Scientist: The target is VirB7, a putative type IV secretion system lipoprotein from Enterobacterales.

Its sequence: MRKTTVAALAALALAGCSMKPHTAVTPGDLLHHNFVLQSVDGDTAKSPAGGGLLNLEFGENLHVSGTMCNRFFGQGQLRDGVLTVKSLATTRKLCPDEQRNRWDRVIGTVLENGAEVTLNAQQLTLTGSGHTLIYTLRDWVY

The starting antibody Fv: VH: QITLKESGPTLVKPTQTLTLTCTVSGFSLKYYKIHWIRQPPGKALEWLGVILYDGKAHYNAAFMSRLTITKDNSKNQVVLTMNNMDPVDTATYYCARSESFKMFFDYWGQGTLVTVSS VL: DIQMTQSPSSLSASVGDRVTITCKASQDIDDYLAWYQQKPGKAPKLLIYDADMRHTGVPDRFSGSGYGTDFTFTISSLQPEDIATYFCQQSRKKTLTFGQGTKLEIK

A model of the two together, with the target as the first chain:
């Protein structure tokens, strides 16, 4: 003898749990932390042997800074899990690595238009303007 | 008004343990890394170690058997303990902060001279 | 450990002169280099970070350049208040290391 009503009740309980609000990243989750780039749109970030790390760093008052080819920096705002940096400033050089030159434009577009930010354990994900950037928490070069 | 101030003994005998306290103001230890750096008279600066946001410490390998760095965020204090002091350890001891993962020291304490002699 | 070697060890120059100090790393440190000013009896003061970025409030006569192993620090027009010892520092490897310093005097 089997009770199908037990299965139905379990399914309804799971449906009720799916209504849980999304946990938005707060400024406290980001402030004074550094994140090292792992990939852009599935393309793994590769450094030449001994090359510098591509990073995204959050400073006092949610100042944003980092590097792709060029260094970038500006005042961040985080609202409902969306990070925006209006008037992002950059240095102006051209790298031999064309991927890093392209990623200068990607990070600029994503931050200026607004990126959804999620943080799961040590992984920071930025999604916006048709791009997905994945970073890993790393507060020291080592 | 960001400040760091080192306090502790100025004279220590050989083999004794040195304890120095860095008291900070104008920022929170939850958000900044604190380093200990020393300068023997007339010599280059030597990095001793760092305590990170989460309370993990990392040490210069040359000193790591003798060093402990701890902190108390609620007291705004970072404590350096250095065992088995020797006259060659005579130096001005500084605490300094860094924010960037590239570990540049934007604010320093005034330093405290520690003399190790009989 | 990465050894940082500065040149020259001491330097004497006149007000208004261009002053250049070099720092050489024993290994590639990318742009993980800072320059500090230390006046007698005082703690060091950060001038340049990331090899070429001026710290907030630092006058624009101070500049830095370099990447890899060879770095240059420049004072474009020496002022009387620039009498100090200048140090480079690397942060590419765990044990942070400093140059031995360059003592700058005014003629």
């Amino acid at each position: 003898m089997r009770k199908t009503t037990v299965a139905a009740l379990a399914a309804l309980a799971l449906a009720g749990c799916s209504m849980k609000p999304h946990t938005a990243v707060t400024p406290g989750d980001l402030l004074h932390h550094n994140f090292v780039l792992q990939s852009v749109d599935g393309d793994t970030a590769k450094s030449p042997a001994g090359g510098g790390l591509l990073n995204l760093e959050f400073g006092e008052n949610l100042h944003v800074s980092g590097t792709m080819c060029n260094r970038f920096f500006g005042q961040g705002q985080l609202r409902d899990g969306v990070l925006t940096v209006k008037s992002l400033a950059t240095t102006r050089k051209l790298c031999p690595d064309e991927q890093r030159n392209r990623w200068d434009r990607v990070i600029g577009t994503v931050l200026e238009n607004g990126a959804e930010v999620t943080l799961n354990a040590q992984q920071l994900t930025l999604t916006g303007s048709g791009h997905t950037l994945i970073y890993t928490l790393r507060d020291w070069v080592y | 008004q960001i400040t760091l101030k080192e306090s502790g003994p100025t004279l220590v005998k050989p083999t004794q343990t040195l304890t120095l306290t860095c008291t900070v103001s104008g920022f929170s230890l939850k958000y900044y890394k604190i380093h200990w750096i020393r300068q023997p008279p007339g010599k280059a600066l030597e990095w001793l170690g760092v305590i990170l946001y989460d309370g993990k410490a990392h040490y210069n390998a040359a000193f790591m058997s003798r060093l402990t760095i701890t902190k108390d965020n609620s007291k705004n204090q970072v404590v350096l303990t250095m065992n088995n002091m020797d006259p060659v350890d005579t130096a001005t001891y500084y605490c300094a902060r860094s924010e960037s993962f590239k570990m540049f020291f934007d604010y320093w304490g005034q330093g405290t001279l520690v003399t190790v002699s009989s | 450990d990465i050894q940082m070697t500065q040149s020259p060890s001491s330097l004497s120059a006149s007000v208004g002169d261009r002053v250049t100090i070099t720092c050489k790393a024993s290994q590639d440190i990318d742009d993980y280099l800072a320059w500090y000013q230390q006046k007698p009896g005082k703690a060091p003061k950060l001038l340049i970070y990331d090899a070429d970025m001026r710290h907030t409030g630092v006058p624009d006569r101070f500049s830095g350049s370099g990447y890899g192993t060879d770095f240059t620090f420049t004072i474009s027009s020496l002022q009387p208040e620039d009498i100090a010892t200048y140090f480079c520092q690397q942060s590419r490897k765990k044990t942070l290391t400093f140059g031995q310093g360059t003592k700058l005097e005014i003629k």

Where does the antibody sit?

Colleague: Across target strands bearing His32, Glu57, Glu60 and Arg71, and the tail ending in Trp140, Val141 and Tyr142. Structures and effects alike are computed, not measured, with each effect based on scoring a predicted interface. Antibody residues are marked heavy or light and numbered sequentially along each chain; the rest are the target's.

Scientist: With the start as the baseline, what about heavy Ser100→Tyr plus light Asp30→Thr?

Colleague: The serine hydrogen-bonds to target Glu57, and the aspartate rests against target Gly51. The pair is predicted to weaken binding greatly. No reliable pose emerges, and neither swap can be blamed alone.

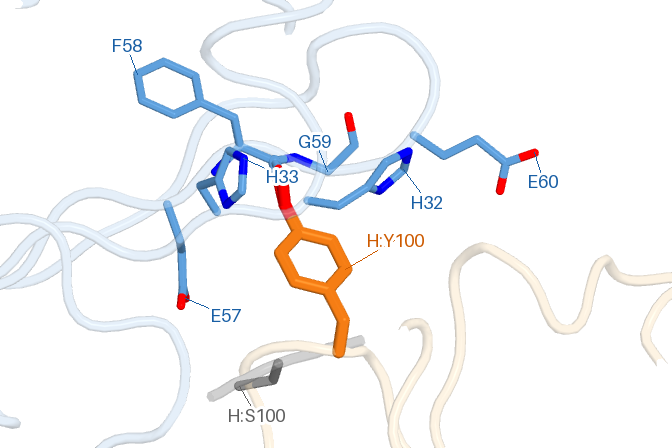
Heavy Ser100→Tyr near target His32, Glu57 and Glu60, with the old side chain gray, the new orange and target residues blue. Only one of the repeated predictions is pictured each time, with dashes for its possible hydrogen bonds; a bond that most other predictions lack is treated as absent in the text.

Scientist: And heavy Glu99→Lys with heavy Phe101→Lys?

Colleague: The glutamate hydrogen-bonds to target His32 and the Glu60 backbone. The phenylalanine nestles among target Asn34, Leu53, Trp140 and Val141, its backbone bonding to Glu57. This trial comes out far behind in the prediction, its placement uncertain. Burying a charge in that largely nonpolar patch may contribute.

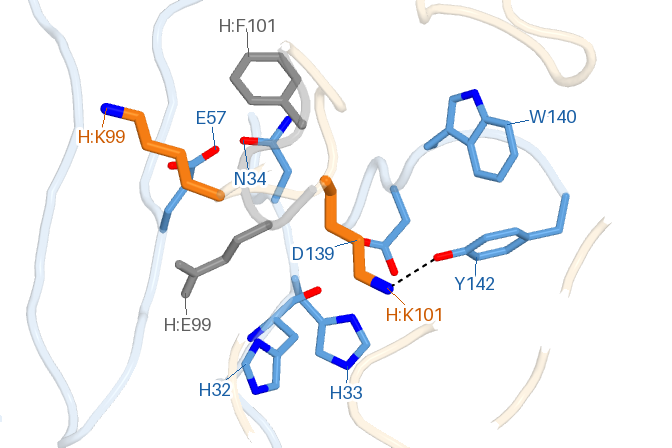
Heavy Glu99→Lys and Phe101→Lys, with target His32, Asn34, Glu57 and Trp140.

Scientist: How about heavy Tyr53→Trp and heavy Ser100→Ala?

Colleague: The tyrosine lies against target His33 and Asp139 and bonds to the His32 backbone; the serine bonds to Glu57. The variant is predicted to bind worse. Alanine lacks the serine's hydroxyl, but without a trustworthy pose that is only a possible cause.

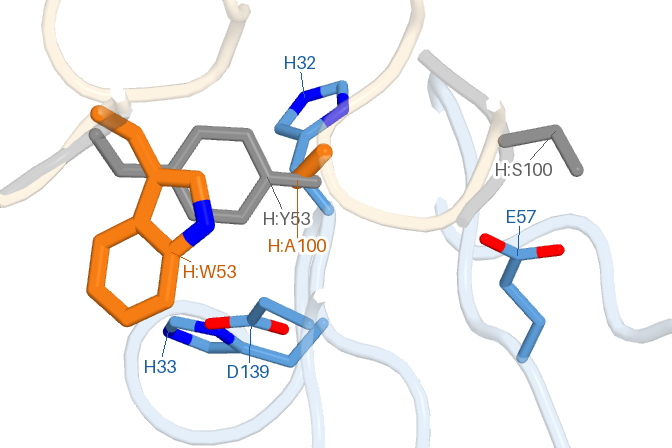
Heavy Tyr53→Trp and Ser100→Ala laid onto the baseline's pose, with target His32, His33, Glu57 and Asp139.

Scientist: What happens with heavy Glu99→Gly and light Lys94→Val?

Colleague: The glutamate has those bonds to target His32 and Glu60, while the lysine leans on Trp140. Together the swaps are predicted to improve binding, and both enter the baseline. Glycine only grazes target His32 and Glu57, and valine keeps the Trp140 contact. Heavy Tyr31 now meets target Leu31, and heavy Phe101 reaches Arg138. Removing an acid near the target's glutamates may help, though the swaps' shares are unknown.

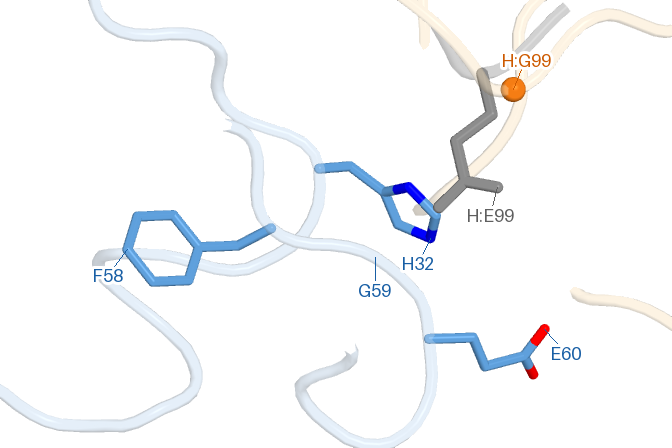
Heavy Glu99→Gly beside target His32, Gly59 and Glu60.

Scientist: What does heavy His58→Gln do?

Colleague: In the new baseline, the histidine touches target Trp140 and Tyr142. Replacing it is predicted to impair binding severely. The pose is unresolved, but a flexible amide may support those aromatic side chains less well than a flat ring.

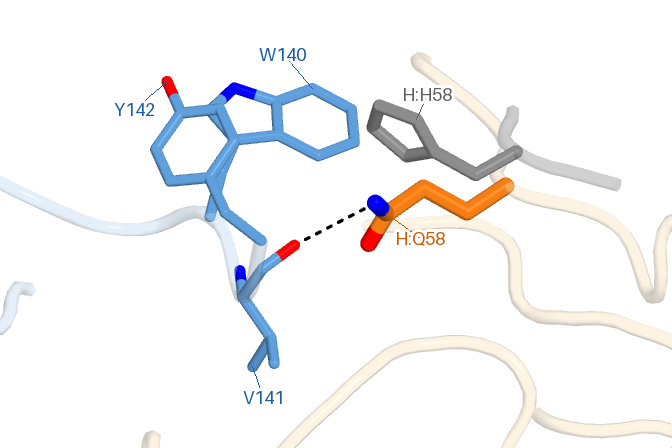
Heavy His58→Gln with target Trp140, Val141 and Tyr142.

Scientist: And heavy Phe101→Leu?

Colleague: That phenylalanine sits between target Asn34, Leu53 and the stretch from Arg138 to Val141. Leucine is predicted to bind far worse, with no dependable pose. Being hydrophobic seems insufficient here; the ring's size and shape probably matter.

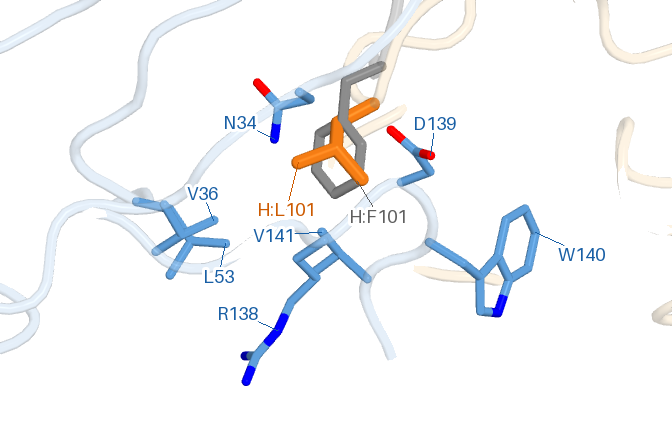
Heavy Phe101→Leu amid target Asn34, Leu53, Trp140 and Val141.

Scientist: How does heavy Ser100→Lys fare?

Colleague: In this baseline, the serine only brushes target Glu57. Lysine comes out far behind in the prediction and yields no clear placement. Its charge complements the glutamate, so the trouble may be its length.

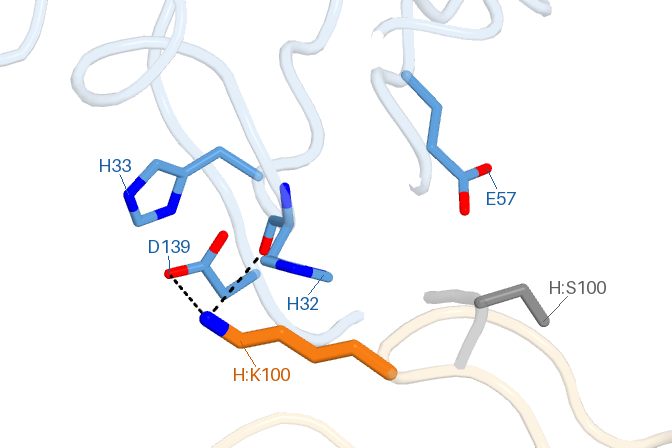
Heavy Ser100→Lys near target His32, His33, Glu57 and Asp139.

Scientist: Suppose heavy Tyr32→Leu accompanies light Tyr32→Asn?

Colleague: The heavy tyrosine presses on target His32 and hydrogen-bonds to Glu60; the light one skims Leu53. These swaps are predicted to weaken binding sharply, leaving the pose in doubt. Leucine cannot make the Glu60 bond, although either swap could be responsible.

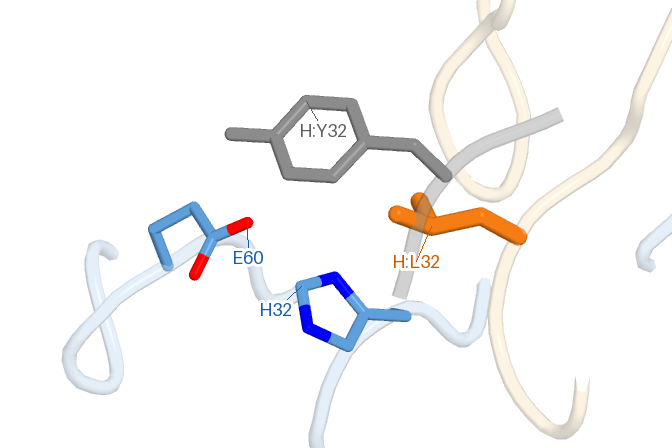
Heavy Tyr32→Leu beside target His32 and Glu60.

Scientist: What about heavy Tyr53→Arg with light Val94→Ala?

Colleague: Here the tyrosine contacts target His33 and hydrogen-bonds to Asp139, and the valine touches Trp140. The combination comes out ahead in the prediction and becomes the baseline. Arginine stays against target His33 and bonds to the Leu31 backbone, while alanine still meets Trp140. The heavy Gly99 backbone gains a bond to target His32. Those bonds may outweigh packing lost at target His32, Arg71 and Arg138, but neither swap earns the credit alone.

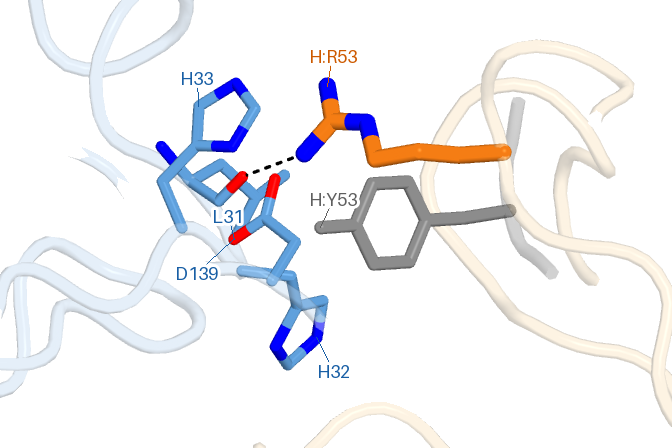
Heavy Tyr53→Arg with target Leu31, His32, His33 and Asp139.

Scientist: And light Ala94→Ile?

Colleague: The alanine contacts target Trp140. Isoleucine is predicted to strengthen binding, so it joins the baseline. It lies against both Trp140 and Tyr142, and its backbone hydrogen-bonds to Tyr142. Elsewhere, heavy Arg97 gains a salt bridge to target Glu60. The larger, branched side chain probably fills the space beside the tail better.

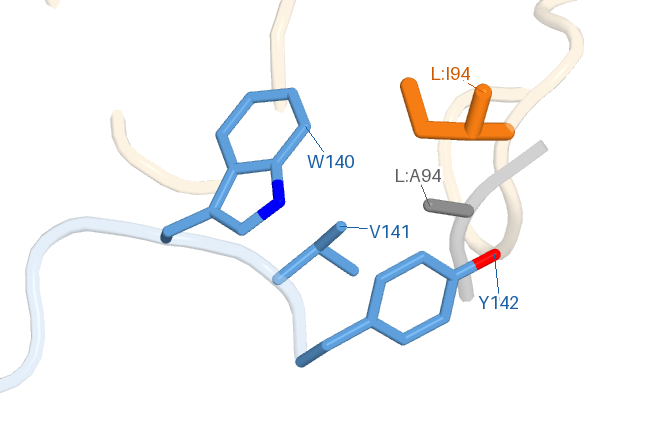
Light Ala94→Ile beside target Trp140, Val141 and Tyr142.

Scientist: How do heavy Arg97→Lys and light Asp52→Glu do together?

Colleague: The old residues form salt bridges with target Glu60 and Arg71, respectively. The variant is predicted to bind much worse. The pose shifts, both bridges vanish, and heavy Lys102 ends up near the like-charged target Arg71. The new lysine finds no steady partner, and the glutamate hardly reaches target Thr91. These bridges apparently depend on geometry as well as charge.

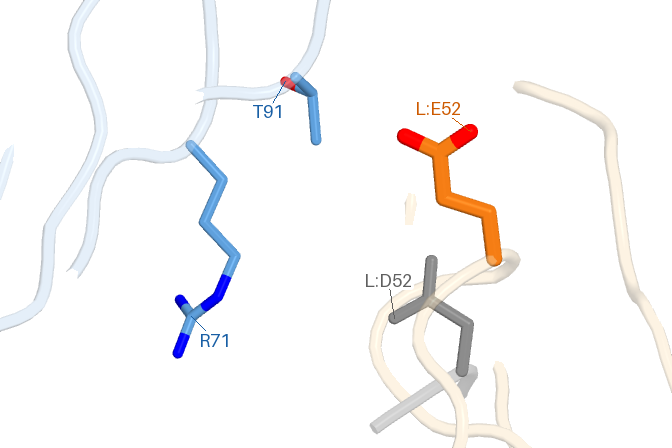
Light Asp52→Glu with target Arg71 and Thr91.

Scientist: What if light Asp52→Glu comes with heavy Ser100→Gln?

Colleague: The aspartate pairs with target Arg71, and the serine hydrogen-bonds to Glu57. This trial is predicted to impair binding. Glutamine bonds to the target His32 backbone and holds Glu57 through its own backbone. Both salt bridges disappear again, and heavy Lys102 again approaches Arg71. That repetition casts suspicion on the shared light swap without isolating it.

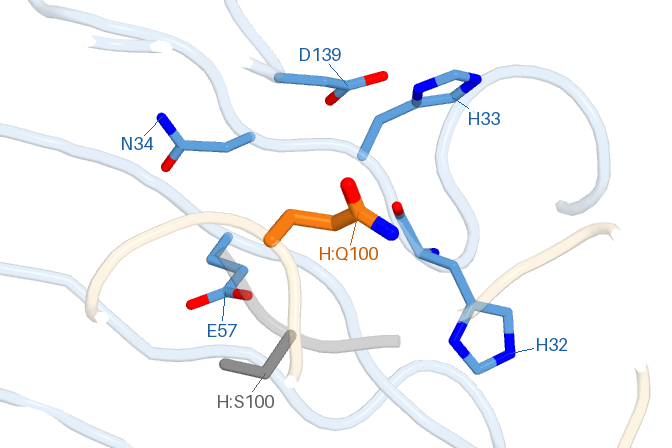
Heavy Ser100→Gln near target His32, Asn34 and Glu57.

Scientist: And heavy Ser100→Glu alone?

Colleague: The serine's partner is still target Glu57. Glutamate comes out far behind in the prediction. In a shifted pose, it bonds to target His32 and the Glu60 backbone, while heavy Arg97 loses its bridge to Glu60. Repulsion from the target's glutamates plausibly outweighs the new bonds.

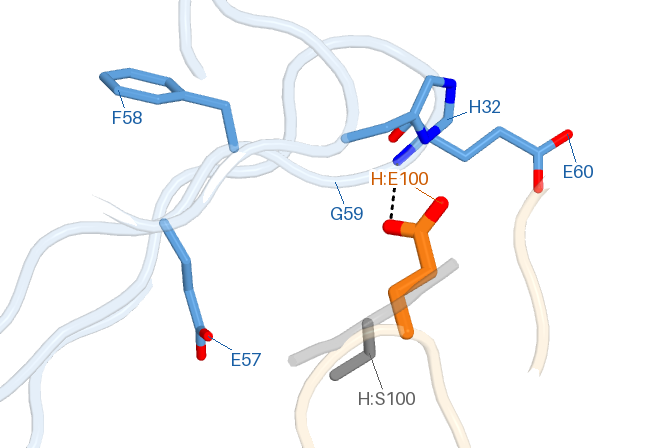
Heavy Ser100→Glu with target His32, Glu57 and Glu60.

Scientist: What does light Ile94→Phe do?

Colleague: The isoleucine spans target Trp140 and Tyr142, with a backbone bond to the latter. The swap is predicted to weaken binding greatly. Phenylalanine scarcely meets either residue, and heavy Val50, His58 and Met103 all lose contact with Trp140. The ring may be too bulky, pushing the tail out of its seat.

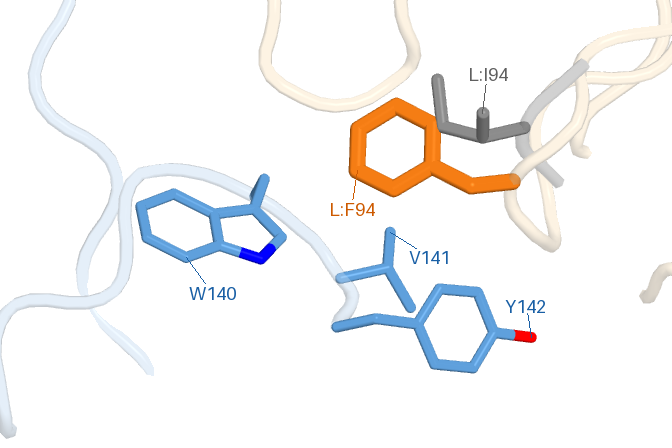
Light Ile94→Phe beside target Trp140, Val141 and Tyr142.

Scientist: Which design ranks highest overall?

Colleague: The one carrying heavy Tyr53→Arg, heavy Glu99→Gly and light Lys94→Ile, which is predicted to bind far better than the start, with a confidently modelled interface.

Its sequence: VH: QITLKESGPTLVKPTQTLTLTCTVSGFSLKYYKIHWIRQPPGKALEWLGVILRDGKAHYNAAFMSRLTITKDNSKNQVVLTMNNMDPVDTATYYCARSGSFKMFFDYWGQGTLVTVSS VL: DIQMTQSPSSLSASVGDRVTITCKASQDIDDYLAWYQQKPGKAPKLLIYDADMRHTGVPDRFSGSGYGTDFTFTISSLQPEDIATYFCQQSRKITLTFGQGTKLEIK

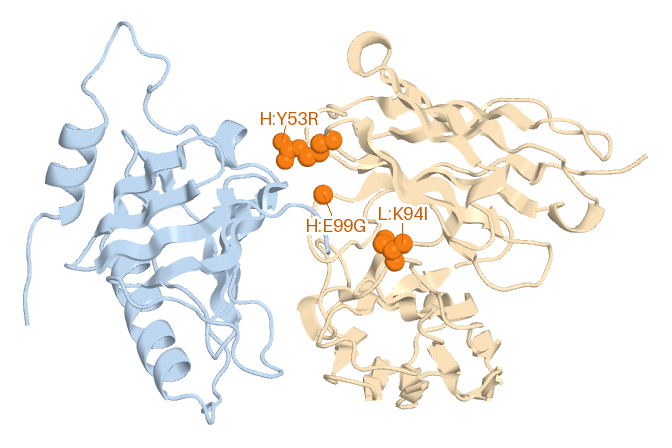
The whole final complex, with the target pale blue, the binder pale orange and side chains differing from the start as orange spheres.

Scientist: So what does this target want from a binder?

Colleague: The predictions favor a snug, mostly nonpolar seat for target Trp140, built from heavy Val50, Leu52 and Met103, with rings at heavy His58 and Phe101. A branched aliphatic side chain, light Ile94, extends that seat to target Tyr142.

Along the strands, they favor precisely placed polar groups: heavy Ser100 for target Glu57, heavy Tyr32 and Arg97 for Glu60, and light Asp31 and Asp52 for Arg71. Heavy Arg53 and Gly99 add hydrogen bonds around target Leu31 and His32, though each comes from a paired swap.

They disfavor long or charged side chains at heavy 100, giving up the rings at heavy 58 or 101, and phenylalanine at light 94. Even swaps that preserve charge look risky at the salt bridges.